An aspartate in a loop of IbaG/YrbA, the acid stress-induced BolA-like protein of Pleionea mediterranea, faces a cluster of basic side chains on the antibody Fv studied here. All structures and binding outcomes below are computed predictions, not experimental measurements.

Target: MAPEEIKQILEQAFDGADVAADGDGSHFKVRLVSETFDGLRPVKKQQMVYQVLNDHIKSGAIHALSIETYTPQEWEKASKLQLG

Starting design: VH: EVQLQESGPSLVKPSQTLSLTCSVTGDSITSREWSWIRKFPGNKLEYMGYIRKKGEAFYHPSLKSRISITRDTSKNQHYLQLSSVTTEDTATYYCANREQKYWGEGTLVTVSA VL: DIVLTQSPATLSVTPGDSVSLSCRASQSVGMFLHWYQQKSHESPRLLIKYEDVLESGIPSRFSGSGSGTDFTLSINSVETEDFGMYFCQQRKTKLLTFGGGTKLEIK

Structure prediction before any mutation:
């Protein structure tokens, strides 16, 4: 399974979200930036992403998944620390 | 705090274009995505569509030939236009953010000859 | 299109009763199910987001639960201010849809 396929699935489920995906075909890392995550605790945000990808995890197409979720405000702050 | 207020005519004749304005305060219109919802007599709610931060819109398929959602960032407003209206378009029209957390007060639009 | 069916259409209760309102989806919506309250002459008010997350400022007597196609809004010990319409909304797809509503009224 390619990272671009994961990105497209997440973009469909989280319409308007900024999605990045990377991986080696079985282990993947995703970052989602969306207003959807406003006011949600970290576990809930991860559950939402897992549920969207659940069929692919159960099938073994995704063996390991690392998830980062941000609101746009959180990402603006986090991206400055990482990029600058 | 984000606040929204609908404005526009309360009466529109059949075949004309319904035009509504949503004025936004407490946030920049470009920092969020904005939607329109209408409530028909009988309490049926219908999602009409939204406008993305980049300015492109998504529309309910049943409305896509008649609907336009646009914005004017200098006035901090977004707009609904619905052409070729019939009496079936009589409803209370609400603007909201895309997540439907912040809602305007709603404006009743009656389509009648 | 994902159809949401709410039942009952009307629920008559005495203040202090505990109640459950049902919303069924025509296909799984995962946890992408919100609940709204609308009182007469008011705009809809978000109560519960994403199945079970209580919106800030909403009393803790409200709670949500579900299973992807079957969802419940529970009100523990109904207060007089709770009477009005309740709508569920799915957000799994871009074409957002609402249920037909349940009217909660005083018995």
């Amino acid at each position: 399974m390619a990272p671009e396929e994961i990105k497209q699935i997440l973009e469909q489920a989280f319409d308007g979200a900024d999605v990045a995906a990377d991986g080696d075909g079985s282990h993947f890392k995703v970052r989602l930036v969306s207003e959807t995550f406003d006011g949600l605790r970290p576990v809930k945000k991860q559950q939402m992403v897992y549920q969207v990808l659940n069929d692919h995890i159960k099938s073994g197409a995704i063996h390991a998944l690392s998830i980062e979720t941000y609101t746009p405000q959180e990402w603006e702050k986090a991206s400055k620390l990482q990029l600058g | 705090e984000v606040q929204l207020q609908e404005s526009g005519p309360s009466l529109v004749k059949p075949s004309q274009t319904l035009s509504l304005t949503c004025s936004v305060t407490g946030d920049s219109i470009t920092s969020r995505e904005w939607s329109w919802i209408r409530k028909f007599p009988g309490n049926k709610l219908e999602y009409m569509g939204y406008i993305r931060k980049k300015g492109e819109a998504f529309y309910h398929p049943s409305l896509k030939s008649r609907i336009s959602i646009t914005r004017d960032t200098s006035k901090n407003q977004h707009y609904l236009q619905l052409s070729s209206v019939t009496t079936e378009d009589t409803a209370t029209y609400y603007c909201a953010n895309r997540e439907q957390k912040y809602w305007g007060e709603g404006t009743l639009v009656t389509v009648s000859a | 299109d994902i159809v949401l069916t709410q039942s009952p259409a009307t629920l008559s209760v005495t203040p202090g009763d505990s109640v459950s309102l049902s919303c069924r989806a025509s296909q799984s919506v995962g946890m992408f199910l919100h609940w709204y309250q609308q009182k007469s002459h008011e705009s809809p008010r978000l109560l519960i987001k994403y199945e079970d997350v209580l919106e800030s400022g909403i009393p803790s007597r409200f709670s949500g639960s579900g299973s992807g196609t079957d969802f419940t809004l529970s009100i523990n010990s109904v207060e007089t201010e709770d009477f009005g319409m309740y709508f569920c909304q799915q957000r799994k797809t871009k074409l957002l849809t609402f249920g037909g509503g349940t009217k909660l009224e005083i018995k």

HC and LC denote the binder's heavy and light chains, each numbered sequentially. The aspartate, target D15, initially forms salt bridges with HC R52, HC R98 and LC K94 and a hydrogen bond with HC Y50. LC M31, F32, Y50 and V53 cover a patch that includes target F14, L40, M48 and V52.

The first variant, HC R52L/HC K101T/LC D52L, replaces residues that form salt bridges with target D15, D38 and K44, respectively. With these swaps included, the binder is predicted to underperform the starting design. It has no reliable pose. Lost charge pairing is a likely cause, though no single swap can be blamed.

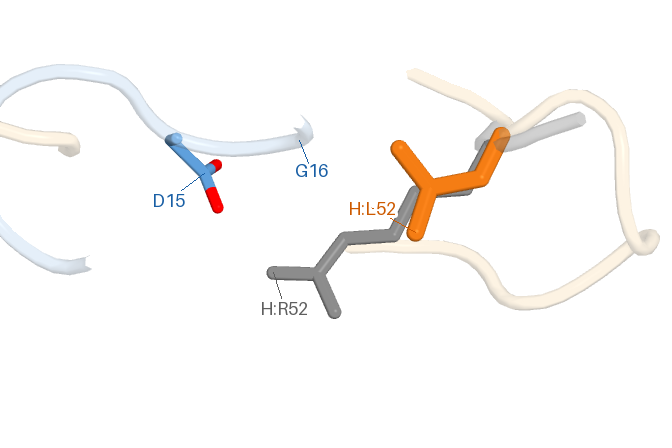
HC R52L, overlaid on the earlier pose, near target D15 and G16, with the old side chain gray, the new one orange and target residues blue. Here and below, any dashes link polar atoms that lie close in one sampled model; the text follows the consensus of the predictions, so the two can differ.

HC E33Q changes a CDR-H1 glutamate that grazes target G16. Under this variant, interaction with the target is predicted to be favoured, and the swap is kept. HC Q33 hydrogen-bonds to the backbone of target D15, while HC R98 loses its backbone bond and packing there. The amide probably helps by offering a donor and removing negative charge near the aspartate.

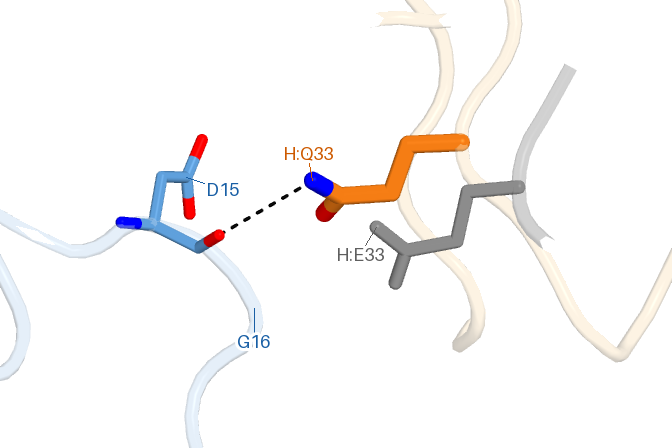
HC E33Q near target D15 and G16.

HC E99S shortens a CDR-H3 glutamate lying close to the like charge of target E35. The model suggests that this hurts binding greatly. No dependable pose emerges, so any relief of repulsion appears to be outweighed by something else the glutamate supplies.

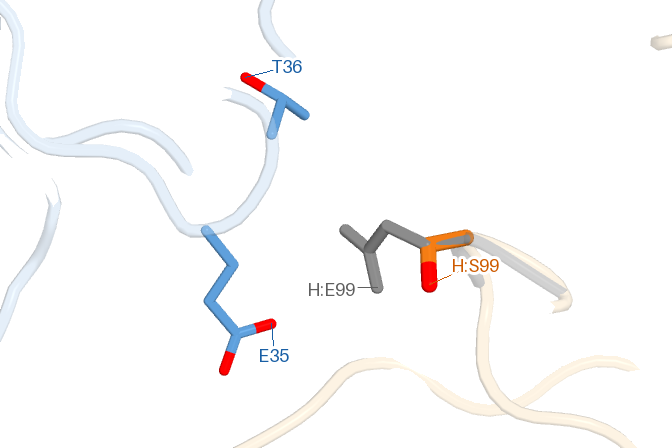
HC E99S, overlaid on the earlier pose, near target E35 and T36.

LC E51W alters a CDR-L2 residue in faint contact with target K44. Grafting it onto the best design so far sharply loosens the predicted grip. The binder's placement becomes uncertain. So small a contact does not explain the loss, although the indole's bulk or the missing negative charge may matter.

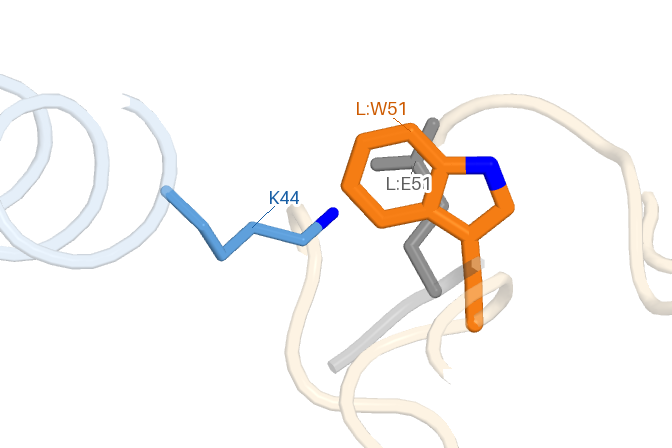
LC E51W near target K44.

LC K94Y replaces a CDR-L3 lysine that now only brushes target Q12 and D15. The computed result is a regression from the best design so far. The tyrosine makes no lasting contact, and the salt bridge from HC K101 to target D38 disappears. A positive charge may suit this position even without close pairing.

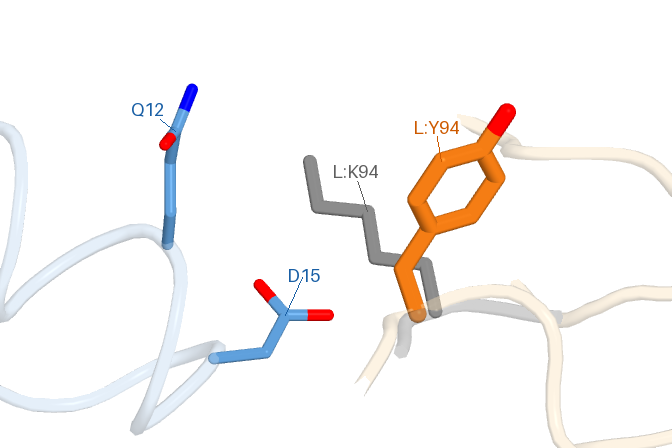
LC K94Y near target Q12 and D15.

HC E99F puts an aromatic ring in place of the glutamate beside target E35. With it, the binder is expected to underperform the best design so far. The pose is unresolved, and a large nonpolar group seems unable to take over the glutamate's role.

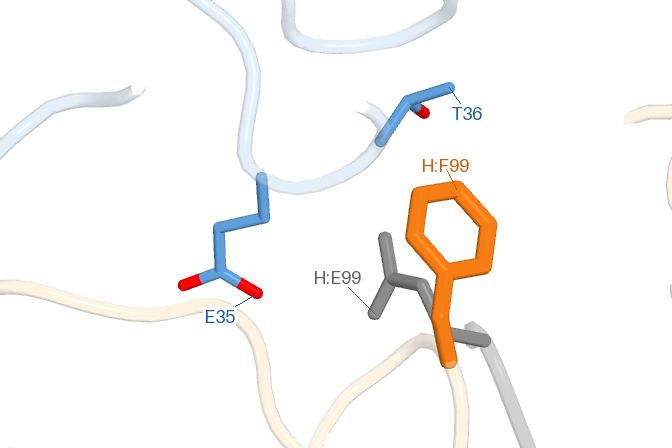
HC E99F near target E35 and T36.

HC K53R exchanges a CDR-H2 lysine that skims target G16. Modelled interaction is favoured, and the swap joins HC E33Q. The arginine lightly touches target G16 and P72. Elsewhere, HC R32 packs against target E35, LC K94 packs against target D15, and the like-charge approach of HC E99 to target E35 disappears. The benefit may lie in this wider adjustment.

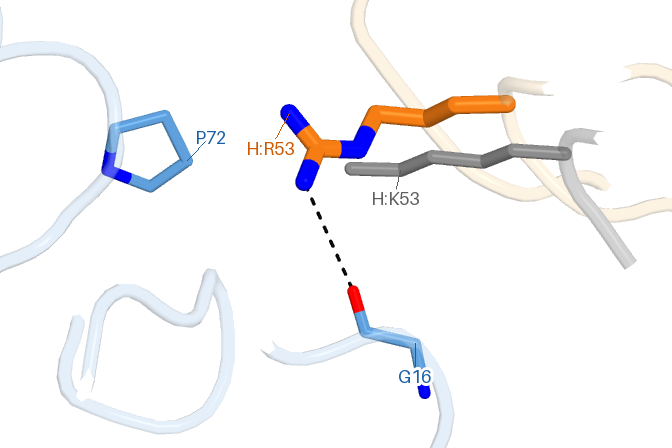
HC K53R near target G16 and P72.

HC R52L/HC E99Q/LC G30L alters the salt bridge to target D15, packing against target E35 and a glancing contact with target Q51, respectively. The combination seems to hurt predicted binding. LC L30 rests against target Q51, but HC L52 only grazes target D15, and HC Q99 scarcely reaches target E35 and T36. The weakened HC contacts plausibly account for the decline.

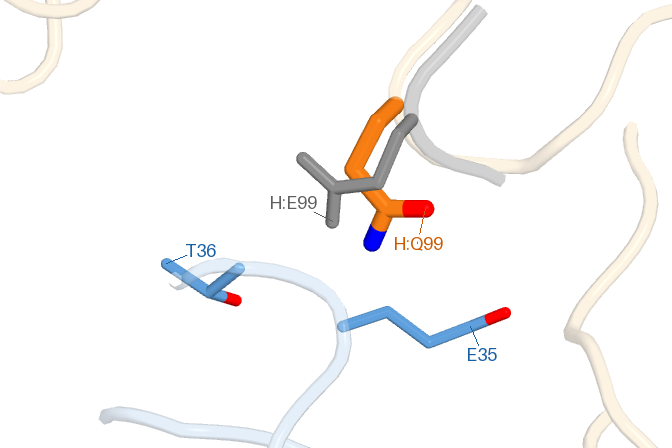
HC E99Q near target E35 and T36.

In HC R32K/HC R98N/LC V53I, the outgoing arginines form salt bridges with target E35 and D15, respectively, and the valine lies against target L40 and K44. Adding these swaps greatly loosens the modelled grip. No trustworthy pose remains. Asparagine cannot supply the charge at HC 98, but the separate contributions are unknown.

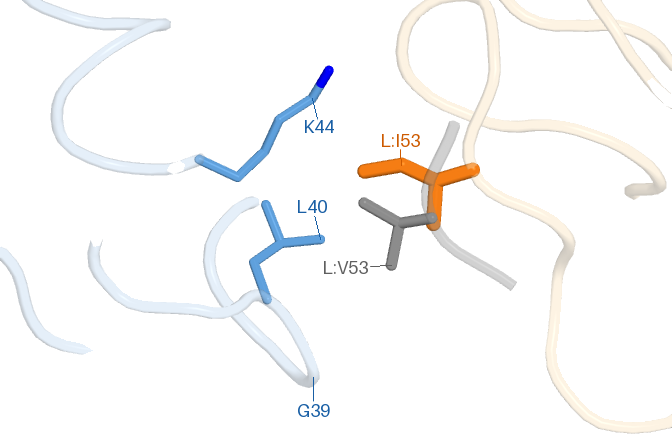
LC V53I near target G39, L40 and K44.

LC G30L alone adds a side chain to the CDR-L1 glycine that just meets target Q51. The prediction is essentially no change from the best design so far, and the swap is not kept. Leucine packs against target Q51 and V52, so added contact here apparently earns little by itself.

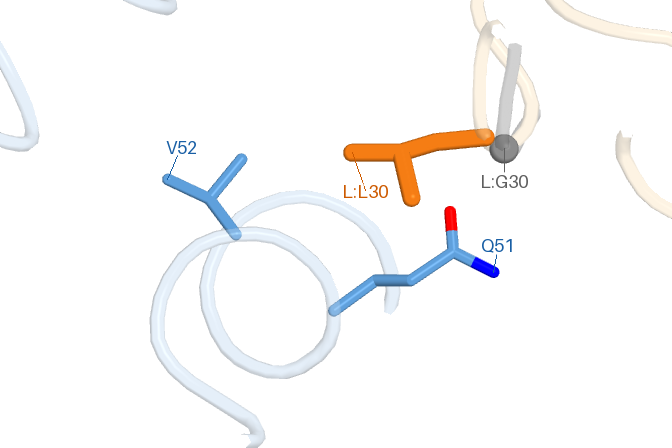
LC G30L near target Q51 and V52.

HC E99Y replaces the glutamate now resting against target E35. This variant is predicted to fall short of the best design so far. Tyrosine packs against target E35 and T36, and LC Y50 gains a hydrogen bond to the backbone of target T36. These contacts do not explain the decline. As with serine and phenylalanine, the missing carboxylate may matter, perhaps for organising the binder's own loops.

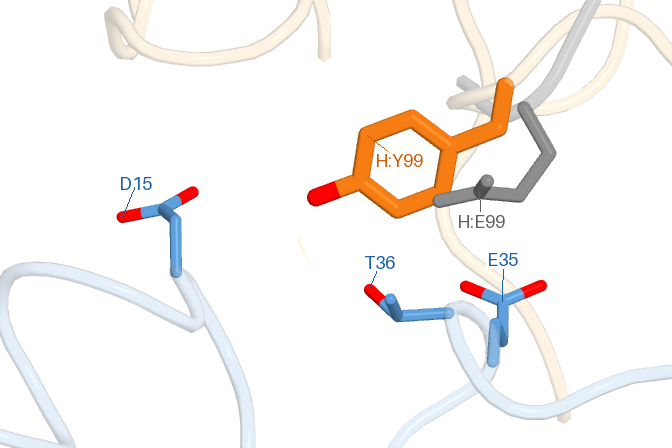
HC E99Y near target D15, E35 and T36.

HC R52K conserves the charge of the CDR-H2 arginine paired with target D15. Interaction is predicted to be disfavoured. Lysine keeps the salt bridge, but HC E99 again approaches the like charge of target E35. Arginine's flat, multidentate guanidinium group may hold the interface in a better arrangement.

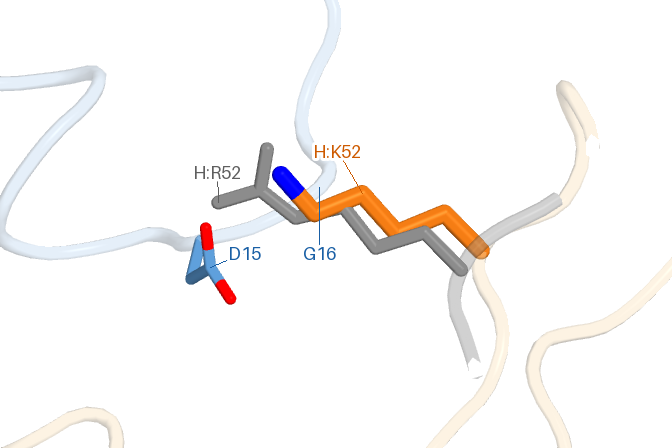
HC R52K near target D15 and G16.

HC Q100M/LC G30L/LC K92R changes the glycine near target Q51 together with a glutamine and a lysine that make no sustained target contact. The set seems binding-neutral in the model and is not kept. LC L30 again meets target Q51 and V52, while the other new side chains stay disengaged, consistent with the flat result.

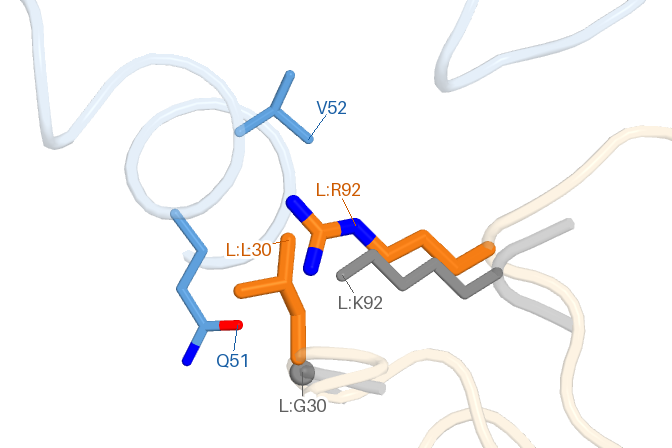
LC G30L and LC K92R, with target Q51 and V52.

HC R98H replaces the CDR-H3 arginine that forms a salt bridge with target D15. Introducing it loosens the predicted grip. Histidine makes only marginal contact with the aspartate, probably because it is shorter and largely uncharged at neutral pH.

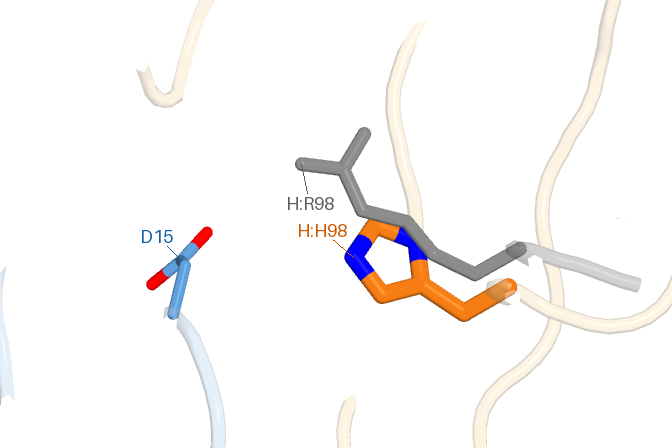
HC R98H near target D15.

HC W34R/LC G30L/LC K94R changes a tryptophan without steady target contact, the glycine near target Q51 and the lysine packed against target D15. The computed result is an improvement on the best design so far, and all three swaps are kept. LC R94 forms a salt bridge with target D15, LC L30 packs against target Q51 and V52, and HC R34 makes no stable target contact. Since LC G30L alone is neutral, the new bridge is a plausible cause, but an indirect effect of HC W34R cannot be excluded.

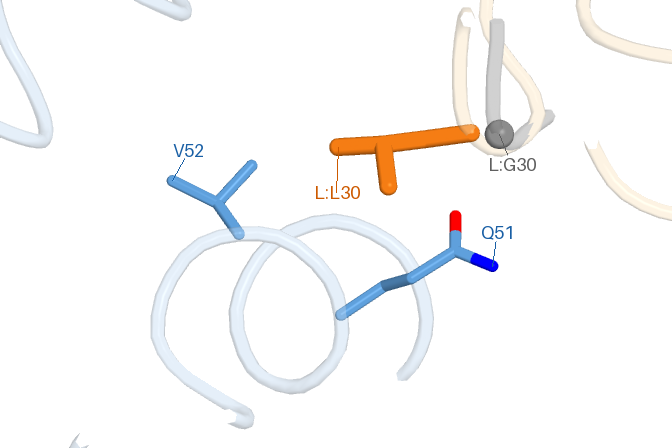
LC G30L near target Q51 and V52.

HC R52I/LC L30M/LC F32Y replaces the arginine engaging target D15 and G16, the leucine on target Q51 and V52, and the phenylalanine on target F14, M48 and V52. With these swaps, the binder is predicted to fall far below the best design so far. It cannot be placed with confidence. Losing the arginine's charge and bringing a hydroxyl into a nonpolar patch could both contribute.

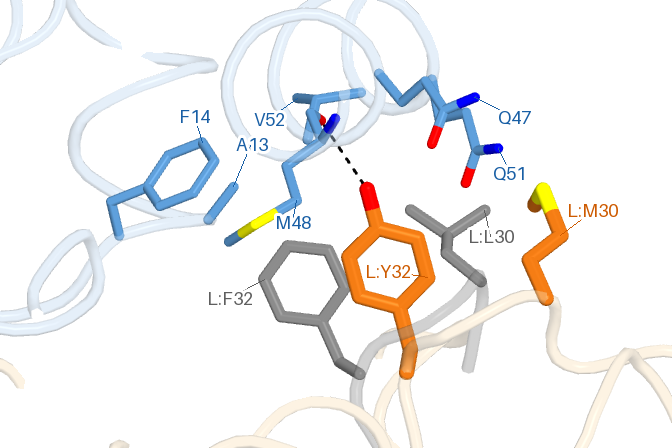
LC F32Y and LC L30M near target A13, F14, Q47, M48, Q51 and V52.

HC R53Q removes the arginine that now packs against target P72. Modelled interaction is disfavoured. Glutamine holds no steady contact. HC Q33 and E99 also lose contacts with target E35, and HC R52 its packing on target G16, suggesting that the arginine helps seat its neighbours.

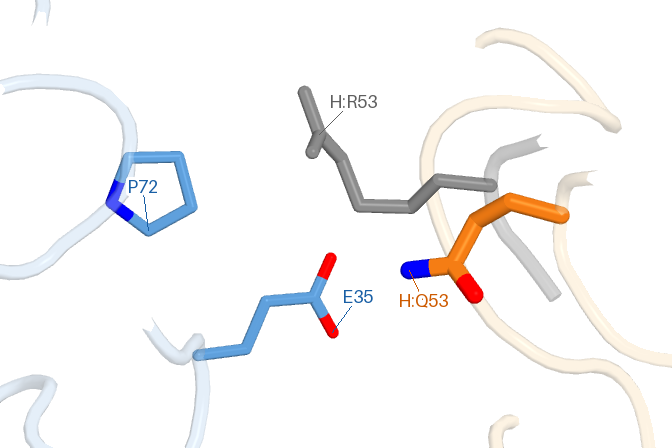
HC R53Q near target E35 and P72.

The best design overall carries HC E33Q/W34R/K53R and LC G30L/K94R. Its interface is confidently modelled, and it is predicted to bind far better than the starting design.

Final design: VH: EVQLQESGPSLVKPSQTLSLTCSVTGDSITSRQRSWIRKFPGNKLEYMGYIRRKGEAFYHPSLKSRISITRDTSKNQHYLQLSSVTTEDTATYYCANREQKYWGEGTLVTVSA VL: DIVLTQSPATLSVTPGDSVSLSCRASQSVLMFLHWYQQKSHESPRLLIKYEDVLESGIPSRFSGSGSGTDFTLSINSVETEDFGMYFCQQRKTRLLTFGGGTKLEIK

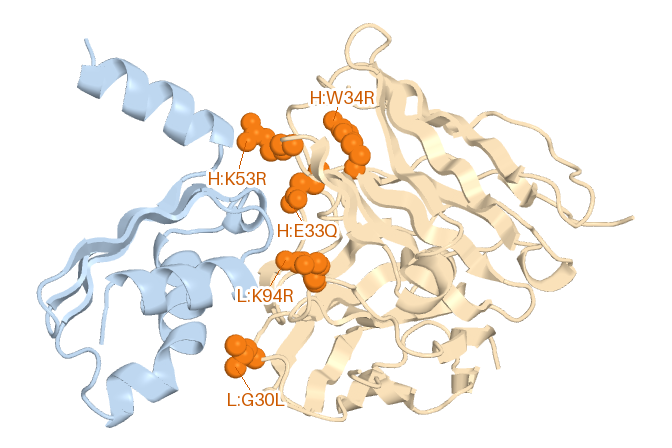
The final complex, with the target pale blue, the binder pale orange and side chains that differ from the start as orange spheres.

The predictions favour positive charge and hydrogen-bond donors around target D15: arginine at HC 52 and 98, a basic residue at LC 94, and glutamine at HC 33, alongside the untested HC Y50. Arginine is also preferred at HC 53, by target P72. On the other side, LC M31, F32, Y50 and V53 cover target F14, L40, M48 and V52 with nonpolar or aromatic groups, and LC D52 pairs with target K44, although none of these is tested alone. The predictions argue against removing charge near target D15, treating lysine as equivalent to arginine, placing tryptophan at LC 51, or replacing HC E99 merely because it lies near another acid.